# Fitting a minibinder to a helical surface of a folate pathway kinase

A protein surface that mixes hydrocarbon with charge poses a double problem: a binder must cover the nonpolar side chains without stranding polar groups away from water. The site here, on 2-amino-4-hydroxy-6-hydroxymethyldihydropteridine pyrophosphokinase from Haematospirillum, is such a surface, with leucine, isoleucine and valine lying among glutamine, histidine and arginine.

Target sequence: MSVFVAFGANLTGPCGSPAQAFDAAIILLEQHGVPVTQRSSLWESAPVPRSEQPWYVNAVVQVDTDLPPRDLLNLLHRIESVMGRVRSEPNASRVIDLDLLAYHTYAVGEKGGEELRLPHPRLHERAFVLFPLQEIAPNWIHPVSGACIPDMMAALDPSQEIRCLAAQ

Starting minibinder: QRRLLLGGGRLSPEQFAEMLIPLFENLKADDDASEEEREEITEFFYEALLSVIRSESREHDPEESREFAEKYLRRFQEIASQ

Backbone model:
């Protein structure tokens, strides 16, 4: 019942917008048989550790899919590849990141393939995951640790700066 | 009826098409992609464009929908043939 995907995109300014990239990723998921049933607000997060790098824009979606977890992950990689290809400059970064956060109660651990770990091994450490996830799934319980989202948020490193971009 | 986030008021079908076409053009022109990868990108974006066209046709009369589809399929085909 609970399949969650994280979105991340570089903040490039309102006109070259991560919001449009996020909406395009949702279209591509939908058109490949993975409907999005809920989406969070956009959240802006500071680089960690603090640096001159641009802030990142993050969101989480819930999807409804019968794709097995590896096939879903492969689709996410295809969308990243298609959307994230940028004519390179030496310091160019990916336009969009897509991560599989959780797939129902599946627990795929350290001894599986490195690309498929469920739940995502660092979701509990990341404000830019937990804040948007709490928006759309406030009652979600981590299937391995048994932690609720408020407990995971309370354990976050407080140096993580994050703010909700206002709903428009 | 399921709430589609696309149809939830964020972007119109025209706005989505205007976003997707330039992105497809940029990705199609990427010199680092193999010929097989370019074909996969083309197919991936074609399916997305067809879905946007379908979504538009549910909301507009047939003449408007025909014009919408012809406009964006022609632009897509021009890029794909490059």
């Amino acid at each position: 019942m609970s399949v969650f995907v994280a979105f991340g995109a570089n903040l490039t300014g309102p006109c070259g917008s991560p919001a449009q990239a996020f909406d395009a990723a949702i279209i591509l998921l939908e058109q490949h048989g993975v409907p999005v049933t809920q989406r969070s607000s956009l959240w802006e997060s500071a680089p960690v550790p603090r640096s001159e790098q641009p802030w990142y824009v993050n969101a989480v979606v819930q999807v409804d899919t019968d794709l097995p977890p590896r096939d879903l992950l492969n689709l996410l990689h295809r969308i990243e590849s298609v959307m994230g290809r940028v004519r390179s400059e030496p310091n160019a970064s990916r336009v969009i990141d897509l991560d599989l956060l959780a797939y129902h109660t599946y627990a795929v651990g350290e001894k599986g393939g490195e690309e498929l770990r469920l739940p995502h091994p660092r979701l509990h450490e990341r404000a830019f995951v937990l804040f948007p996830l709490q928006e759309i799934a406030p009652n979600w319980i981590h299937p391995v640790s048994g932690a609720c989202i408020p407990d995971m948020m309370a354990a976050l490193d407080p140096s993580q700066e994050i703010r909700c971009l206002a709903a428009q | 009826q399921r709430r589609l986030l696309l149809g939830g008021g964020r972007l119109s079908p025209e706005q989505f098409a205007e976003m997707l076409i330039p992105l497809f053009e940029n990705l199609k022109a990427d010199d680092d992609a193999s010929e097989e990868e370019r074909e996969e990108i083309t197919e991936f974006f074609y399916e997305a464009l067809l879905s946007v066209i379908r979504s538009e046709s549910r909301e507009h009369d047939p003449e408007e929908s025909r014009e919408f589809a012809e406009k964006y399929l022609r632009r897509f085909q021009e890029i794909a043939s490059q």

All structures and outcomes described here are computed, and none has been tested at the bench.

At the start, the binder's first helix lays Phe16 and Met19 against target Ile27, and Leu27 against target Val82 and Met83. Its second helix sets Phe44 among target Leu28, His32, Leu75, Arg78, Ile79 and Val82. Each trial makes several binder replacements in the running best.

## Trial 1

Asp32 to Lys, Phe45 to Asp and Arg54 to Gln together lower computed binding. The variant has no reliable placement on the target. Phe45 had covered target Val82, a job that suits a carboxylate poorly, and Asp32 had grazed target Arg85, which could repel a lysine. Arg54 had no lasting contact.

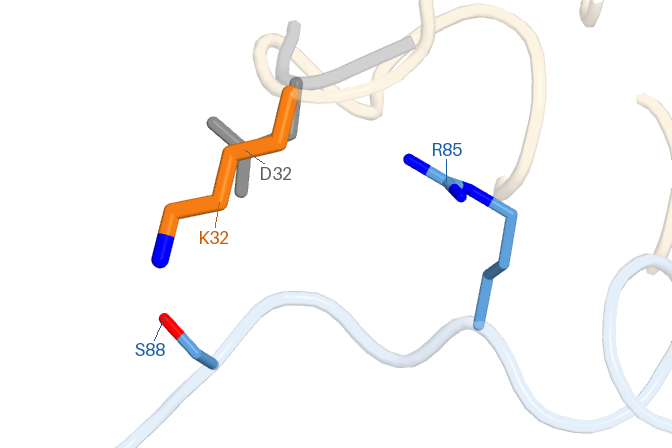
Asp32 to Lys, overlaid on the earlier pose near target Arg85 and Ser88, with the old side chain gray, the new one orange and target residues blue. Here and below, any dashes link polar atoms that lie close in one sampled model; the text follows the consensus of the predictions, so the two can differ.

## Trial 2

Arg2 to Lys, Leu27 to Ile and Ala48 to Tyr give a poorer predicted binder. Its position is uncertain. Isoleucine branches nearer the backbone and may fit target Val82 and Met83 less well, while tyrosine may crowd target Leu28 and Gln31, which Ala48 just reached. Arg2 had no regular partner.

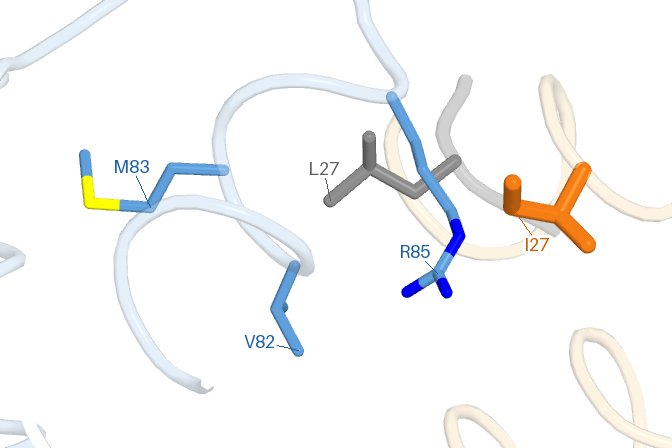
Leu27 to Ile beside target Val82, Met83 and Arg85.

## Trial 3

Met19 to Val, Ala33 to Leu and Phe44 to Leu are expected to reduce affinity. No dependable pose emerges. The side chains that met target Ile27 and the patch around target Leu28 both shrink, possibly removing too much nonpolar surface at once. Ala33 had only brushed target Arg85.

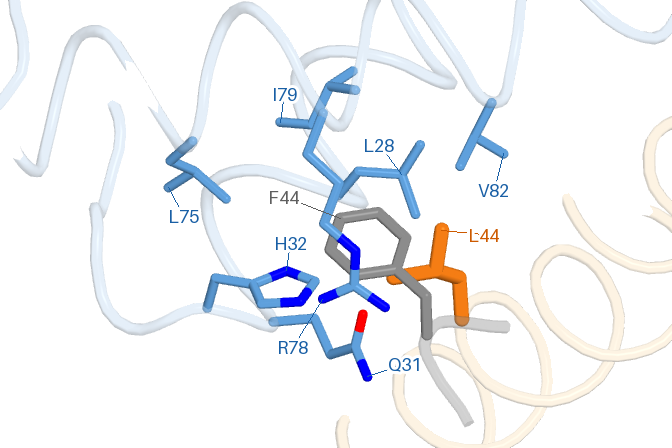
Phe44 to Leu among target Leu28, Gln31, His32, Leu75, Arg78, Ile79 and Val82.

## Trial 4

With Arg10 to Asp and Asp30 to Trp, computed binding goes down. The binder no longer docks convincingly. Arg10 had no persistent contact, but Asp30 formed a salt bridge with target Arg85, which tryptophan cannot reproduce.

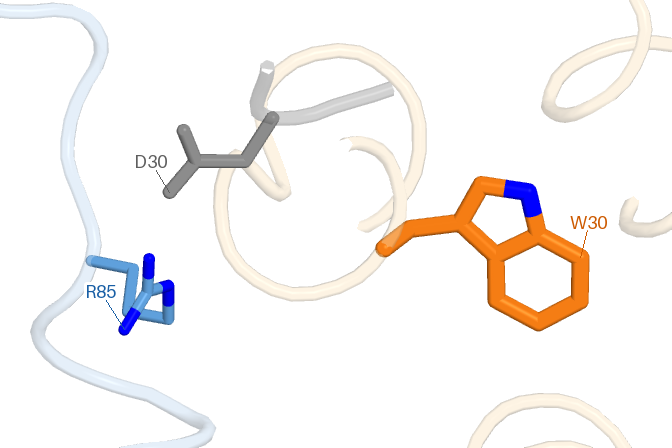
Asp30 to Trp, overlaid on the earlier pose near target Arg85.

## Trial 5

Gln1 to Ser, Arg3 to Tyr and Leu4 to Ser make a better predicted binder, which becomes the running best. The pose shifts, and these previously unengaged residues now skim the target: Ser1 at Pro35, Tyr3 at Glu30, Pro35 and Val36, and Ser4 at Glu30 and Val36. Such light contacts hardly explain the gain, which may owe more to the repositioning.

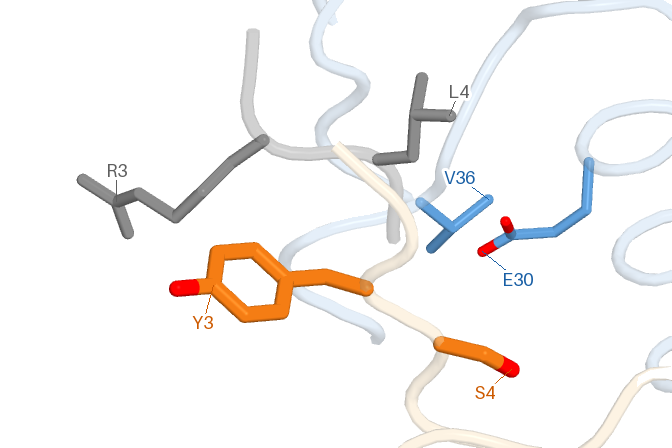
Arg3 to Tyr and Leu4 to Ser near target Glu30 and Val36, with the old binder overlaid on the new pose.

## Trial 6

Leu6 to Ile, Leu23 to Met and Phe44 to Ser are expected to reduce affinity sharply. The placement becomes unreliable. Leu6 had rested on target Asp23 and Ile27, and Leu23 on target Ala24, but both replacements stay nonpolar. The likelier culprit is serine, too small and polar to cover Phe44's patch.

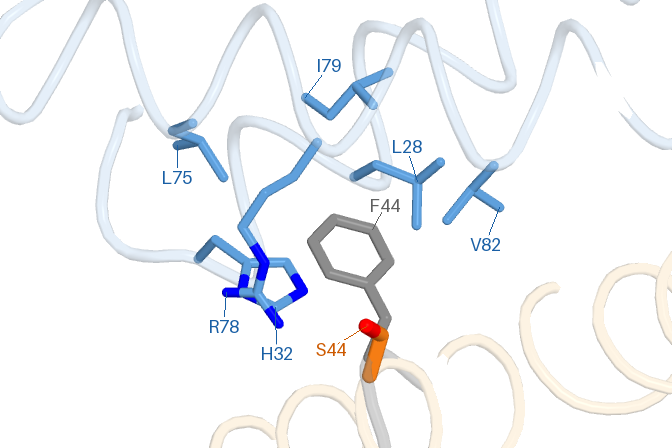
Phe44 to Ser, overlaid on the earlier pose among target Leu28, His32, Leu75, Arg78, Ile79 and Val82.

## Trial 7

Asn26 to Arg, Ala33 to Leu and Val52 to Leu are expected to enhance affinity greatly, and all are carried forward. Positions 26 and 33, previously without steady partners, now approach target loops: Arg26 grazes Pro14 and Cys15, and Leu33 grazes Arg87. Leu52 keeps valine's contact with target Gln31, and binder Leu23 gains target Leu28. Longer side chains may improve the fit, with leucine also favoring a helix more than valine does, but no replacement can be credited alone.

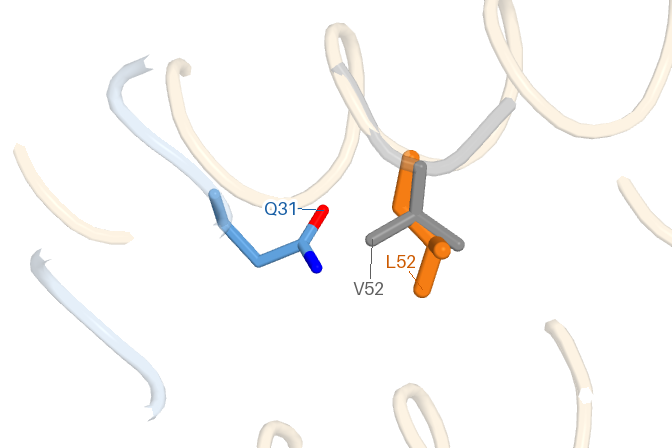
Val52 to Leu beside target Gln31.

## Trial 8

After Leu27 to Ile, Glu40 to Arg and Glu47 to Gln, computed binding falls steeply. No clear docking remains. Leu27 had nestled against target Pro14, Cys15 and Met83. Glu40 had hydrogen-bonded to target Ser81 and touched Val82, while Glu47 lay against target His32 and paired with Arg78. Removing both negative charges and adding a positive one probably sits badly near that arginine.

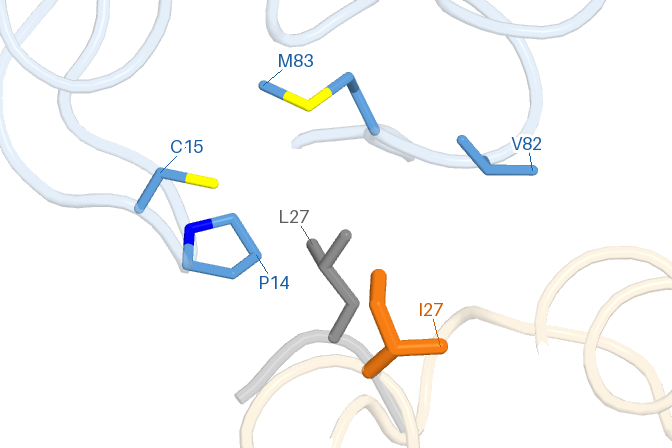
Leu27 to Ile, overlaid on the earlier pose near target Pro14, Cys15, Val82 and Met83.

## Trial 9

The variant with Leu5 to Phe and Phe44 to Leu is expected to be a much weaker binder. Phe5 settles against target Thr37 and Arg39, whereas Leu5 made only glancing contacts. Leu44 keeps the backbone hydrogen bond to target His32 but loses Leu75, Arg78 and Ile79. Binder Leu23, Leu27 and Glu40 also lose nonpolar contacts, which new interactions with target Arg85 and Arg87 apparently fail to offset.

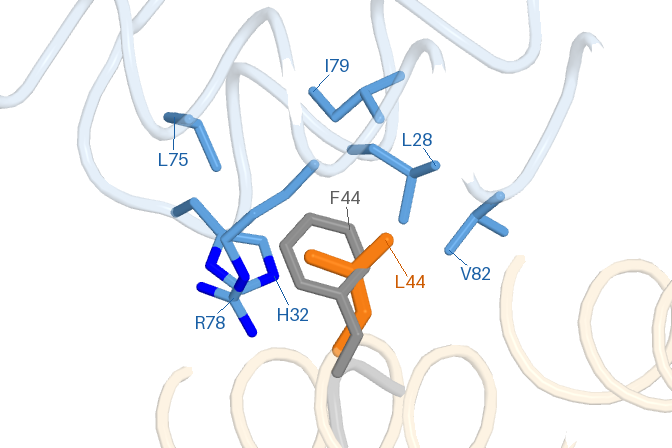
Phe44 to Leu among target Leu28, His32, Leu75, Arg78, Ile79 and Val82.

## Trial 10

Leu5 to Phe with Asp30 to Asn yields a far poorer predicted binder. Phe5 lies against target Gln38 and Arg39, and the neutralized residue 30 trades a faint contact with target Arg87 for one with Arg85. Binder Leu33 and Glu37 engage Arg85, but Leu23 leaves target Leu28. As in trial 9, gains at the edge accompany a loss in the nonpolar center.

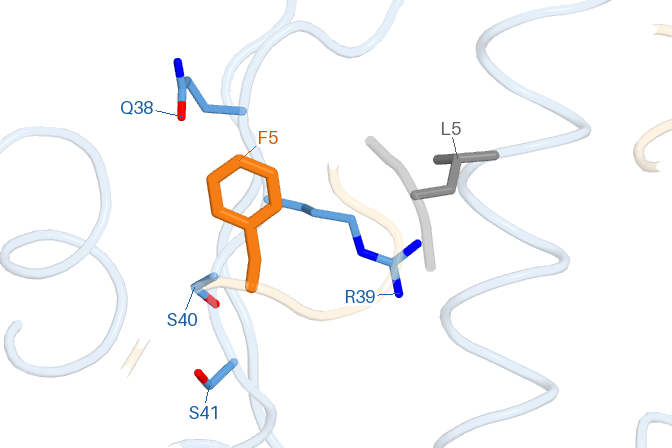
Leu5 to Phe near target Gln38, Arg39, Ser40 and Ser41, with the old binder overlaid on the new pose.

## Trial 11

Computed binding drops a long way with Leu6 to Tyr, Phe44 to Tyr and Leu52 to Thr. The pose is unresolved. Tyr44 may force a hydroxyl into the largely nonpolar patch around target Leu75 and Ile79. However, the other replacements also alter contacting residues, Leu6 at target Asp23 and Leu52 at target Gln31.

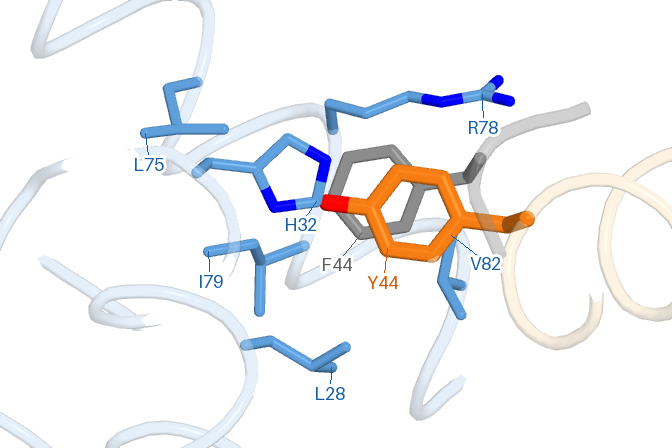
Phe44 to Tyr among target Leu28, His32, Leu75, Arg78, Ile79 and Val82.

## Trial 12

Leu5 to Phe and Phe16 to Gln are expected to enhance affinity, giving a new running best. Phe5 rests on target Thr37. Where Phe16 only skimmed target Glu30 and Gln31, Gln16 lies along Ile27 and hydrogen-bonds to Gln31. Binder Leu11, Met19 and Leu20 gain target Ile27, Asp23 and Leu28 respectively, while Leu23 and Leu27 shed contacts. Since Phe5 also appeared in trials 9 and 10, the difference plausibly comes from Gln16, alone or in partnership with it.

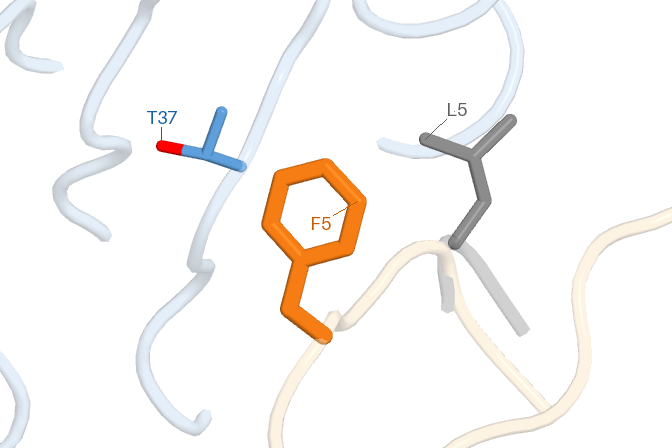
Leu5 to Phe beside target Thr37, with the old binder overlaid on the new pose.

## Trial 13

Phe44 to Leu and Ser51 to Gly leave predicted affinity about the same, and neither is kept. Leu44 loses target Leu75 but holds the rest of the patch, including Arg78 and Ile79, which it missed in trial 9. Gly51 gives up serine's hydrogen bonds to target Gln31, and binder Leu11 leaves target Ile27. The contacts do not explain why this costs so little, but leucine evidently can serve at position 44 in this setting.

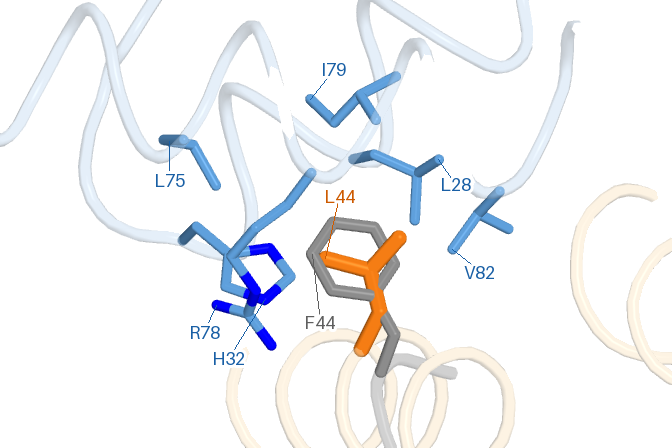
Phe44 to Leu among target Leu28, His32, Leu75, Arg78, Ile79 and Val82.

## Trial 14

Met19 to Ser, Glu40 to Asp and Ala48 to Leu produce a much poorer predicted binder. It finds no trustworthy pose. Serine probably cannot span target Asp23 and Ile27 as methionine did, and leucine may be too bulky beside target Leu28, Gln31 and His32. Glu40 had only brushed target Ser81 and Val82.

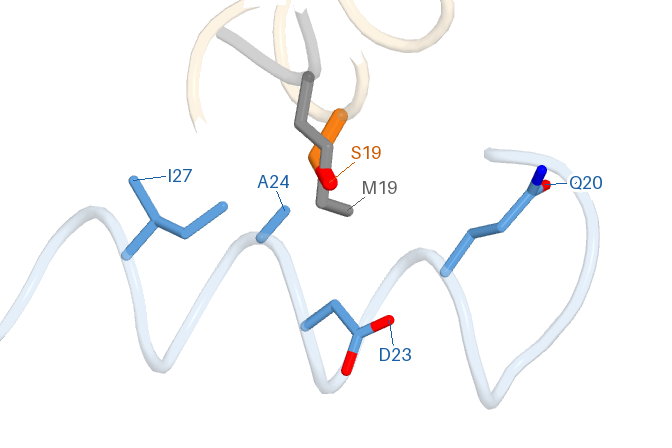
Met19 to Ser near target Gln20, Asp23, Ala24 and Ile27.

## Trial 15

Glu37 to Gln, Glu47 to Gln and Ala48 to Arg are expected to weaken binding severely. The placement is again uncertain. Glu37 had no stable partner, but neutralizing Glu47 removes the charge that paired with target Arg78. Arg48 adds bulk and positive charge where alanine just met target Leu28, Gln31 and His32.

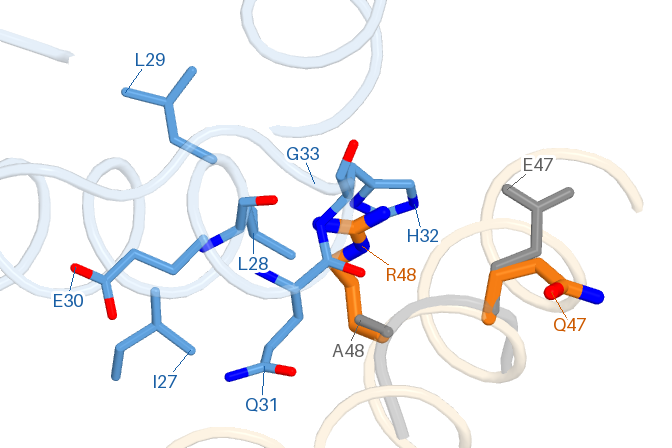
Ala48 to Arg and Glu47 to Gln, overlaid on the earlier pose near target residues Ile27 through Gly33.

## What this target wants from a binder

The best design comes from trial 12. It is expected to be a much stronger binder than the start, and its interface is confidently modelled. It carries Ser1, Tyr3, Ser4, Phe5, Gln16, Arg26, Leu33 and Leu52.

Final sequence: SRYSFLGGGRLSPEQQAEMLIPLFERLKADDDLSEEEREEITEFFYEALLSLIRSESREHDPEESREFAEKYLRRFQEIASQ

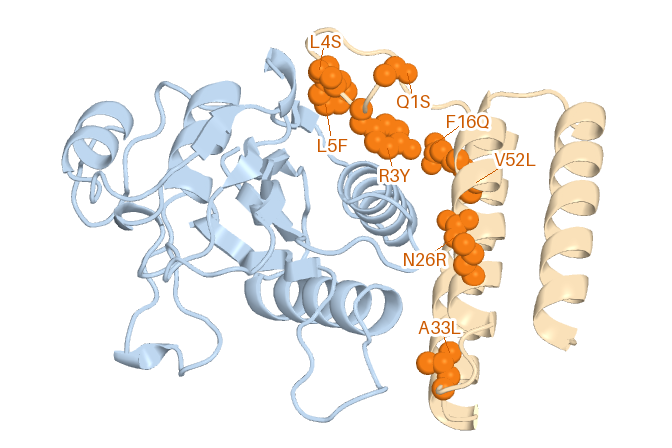
The final complex, with the target pale blue, the binder pale orange and side chains that differ from the start as orange spheres.

The predictions favor broad nonpolar cover of the target's helices. Binder position 44 fills the patch formed by target Leu28, His32, Leu75, Arg78, Ile79 and Val82, best supported as phenylalanine, though leucine is tolerated in one setting. Binder Ile41 and Phe45 help cover Val82, while Leu11, Met19 and Leu20 gather around target Ile27.

Around this center, the favored design offers Gln16, Ser51 and the backbone of Leu52 as hydrogen-bond partners for target Gln31, although Ser51 appears dispensable. Binder Glu47 supplies a negative charge for target Arg78, and Leu23, Arg26 and Leu27 meet the target's Pro14–Cys15 loop.

Because replacements came in groups, the cautions are inferences. The predictions argue against polar side chains at binder positions 44 and 45, shortening Met19, isoleucine at 27, neutralizing Glu47 and enlarging Ala48. They also discourage gaining peripheral contacts at the cost of leaving target Leu28 less well covered.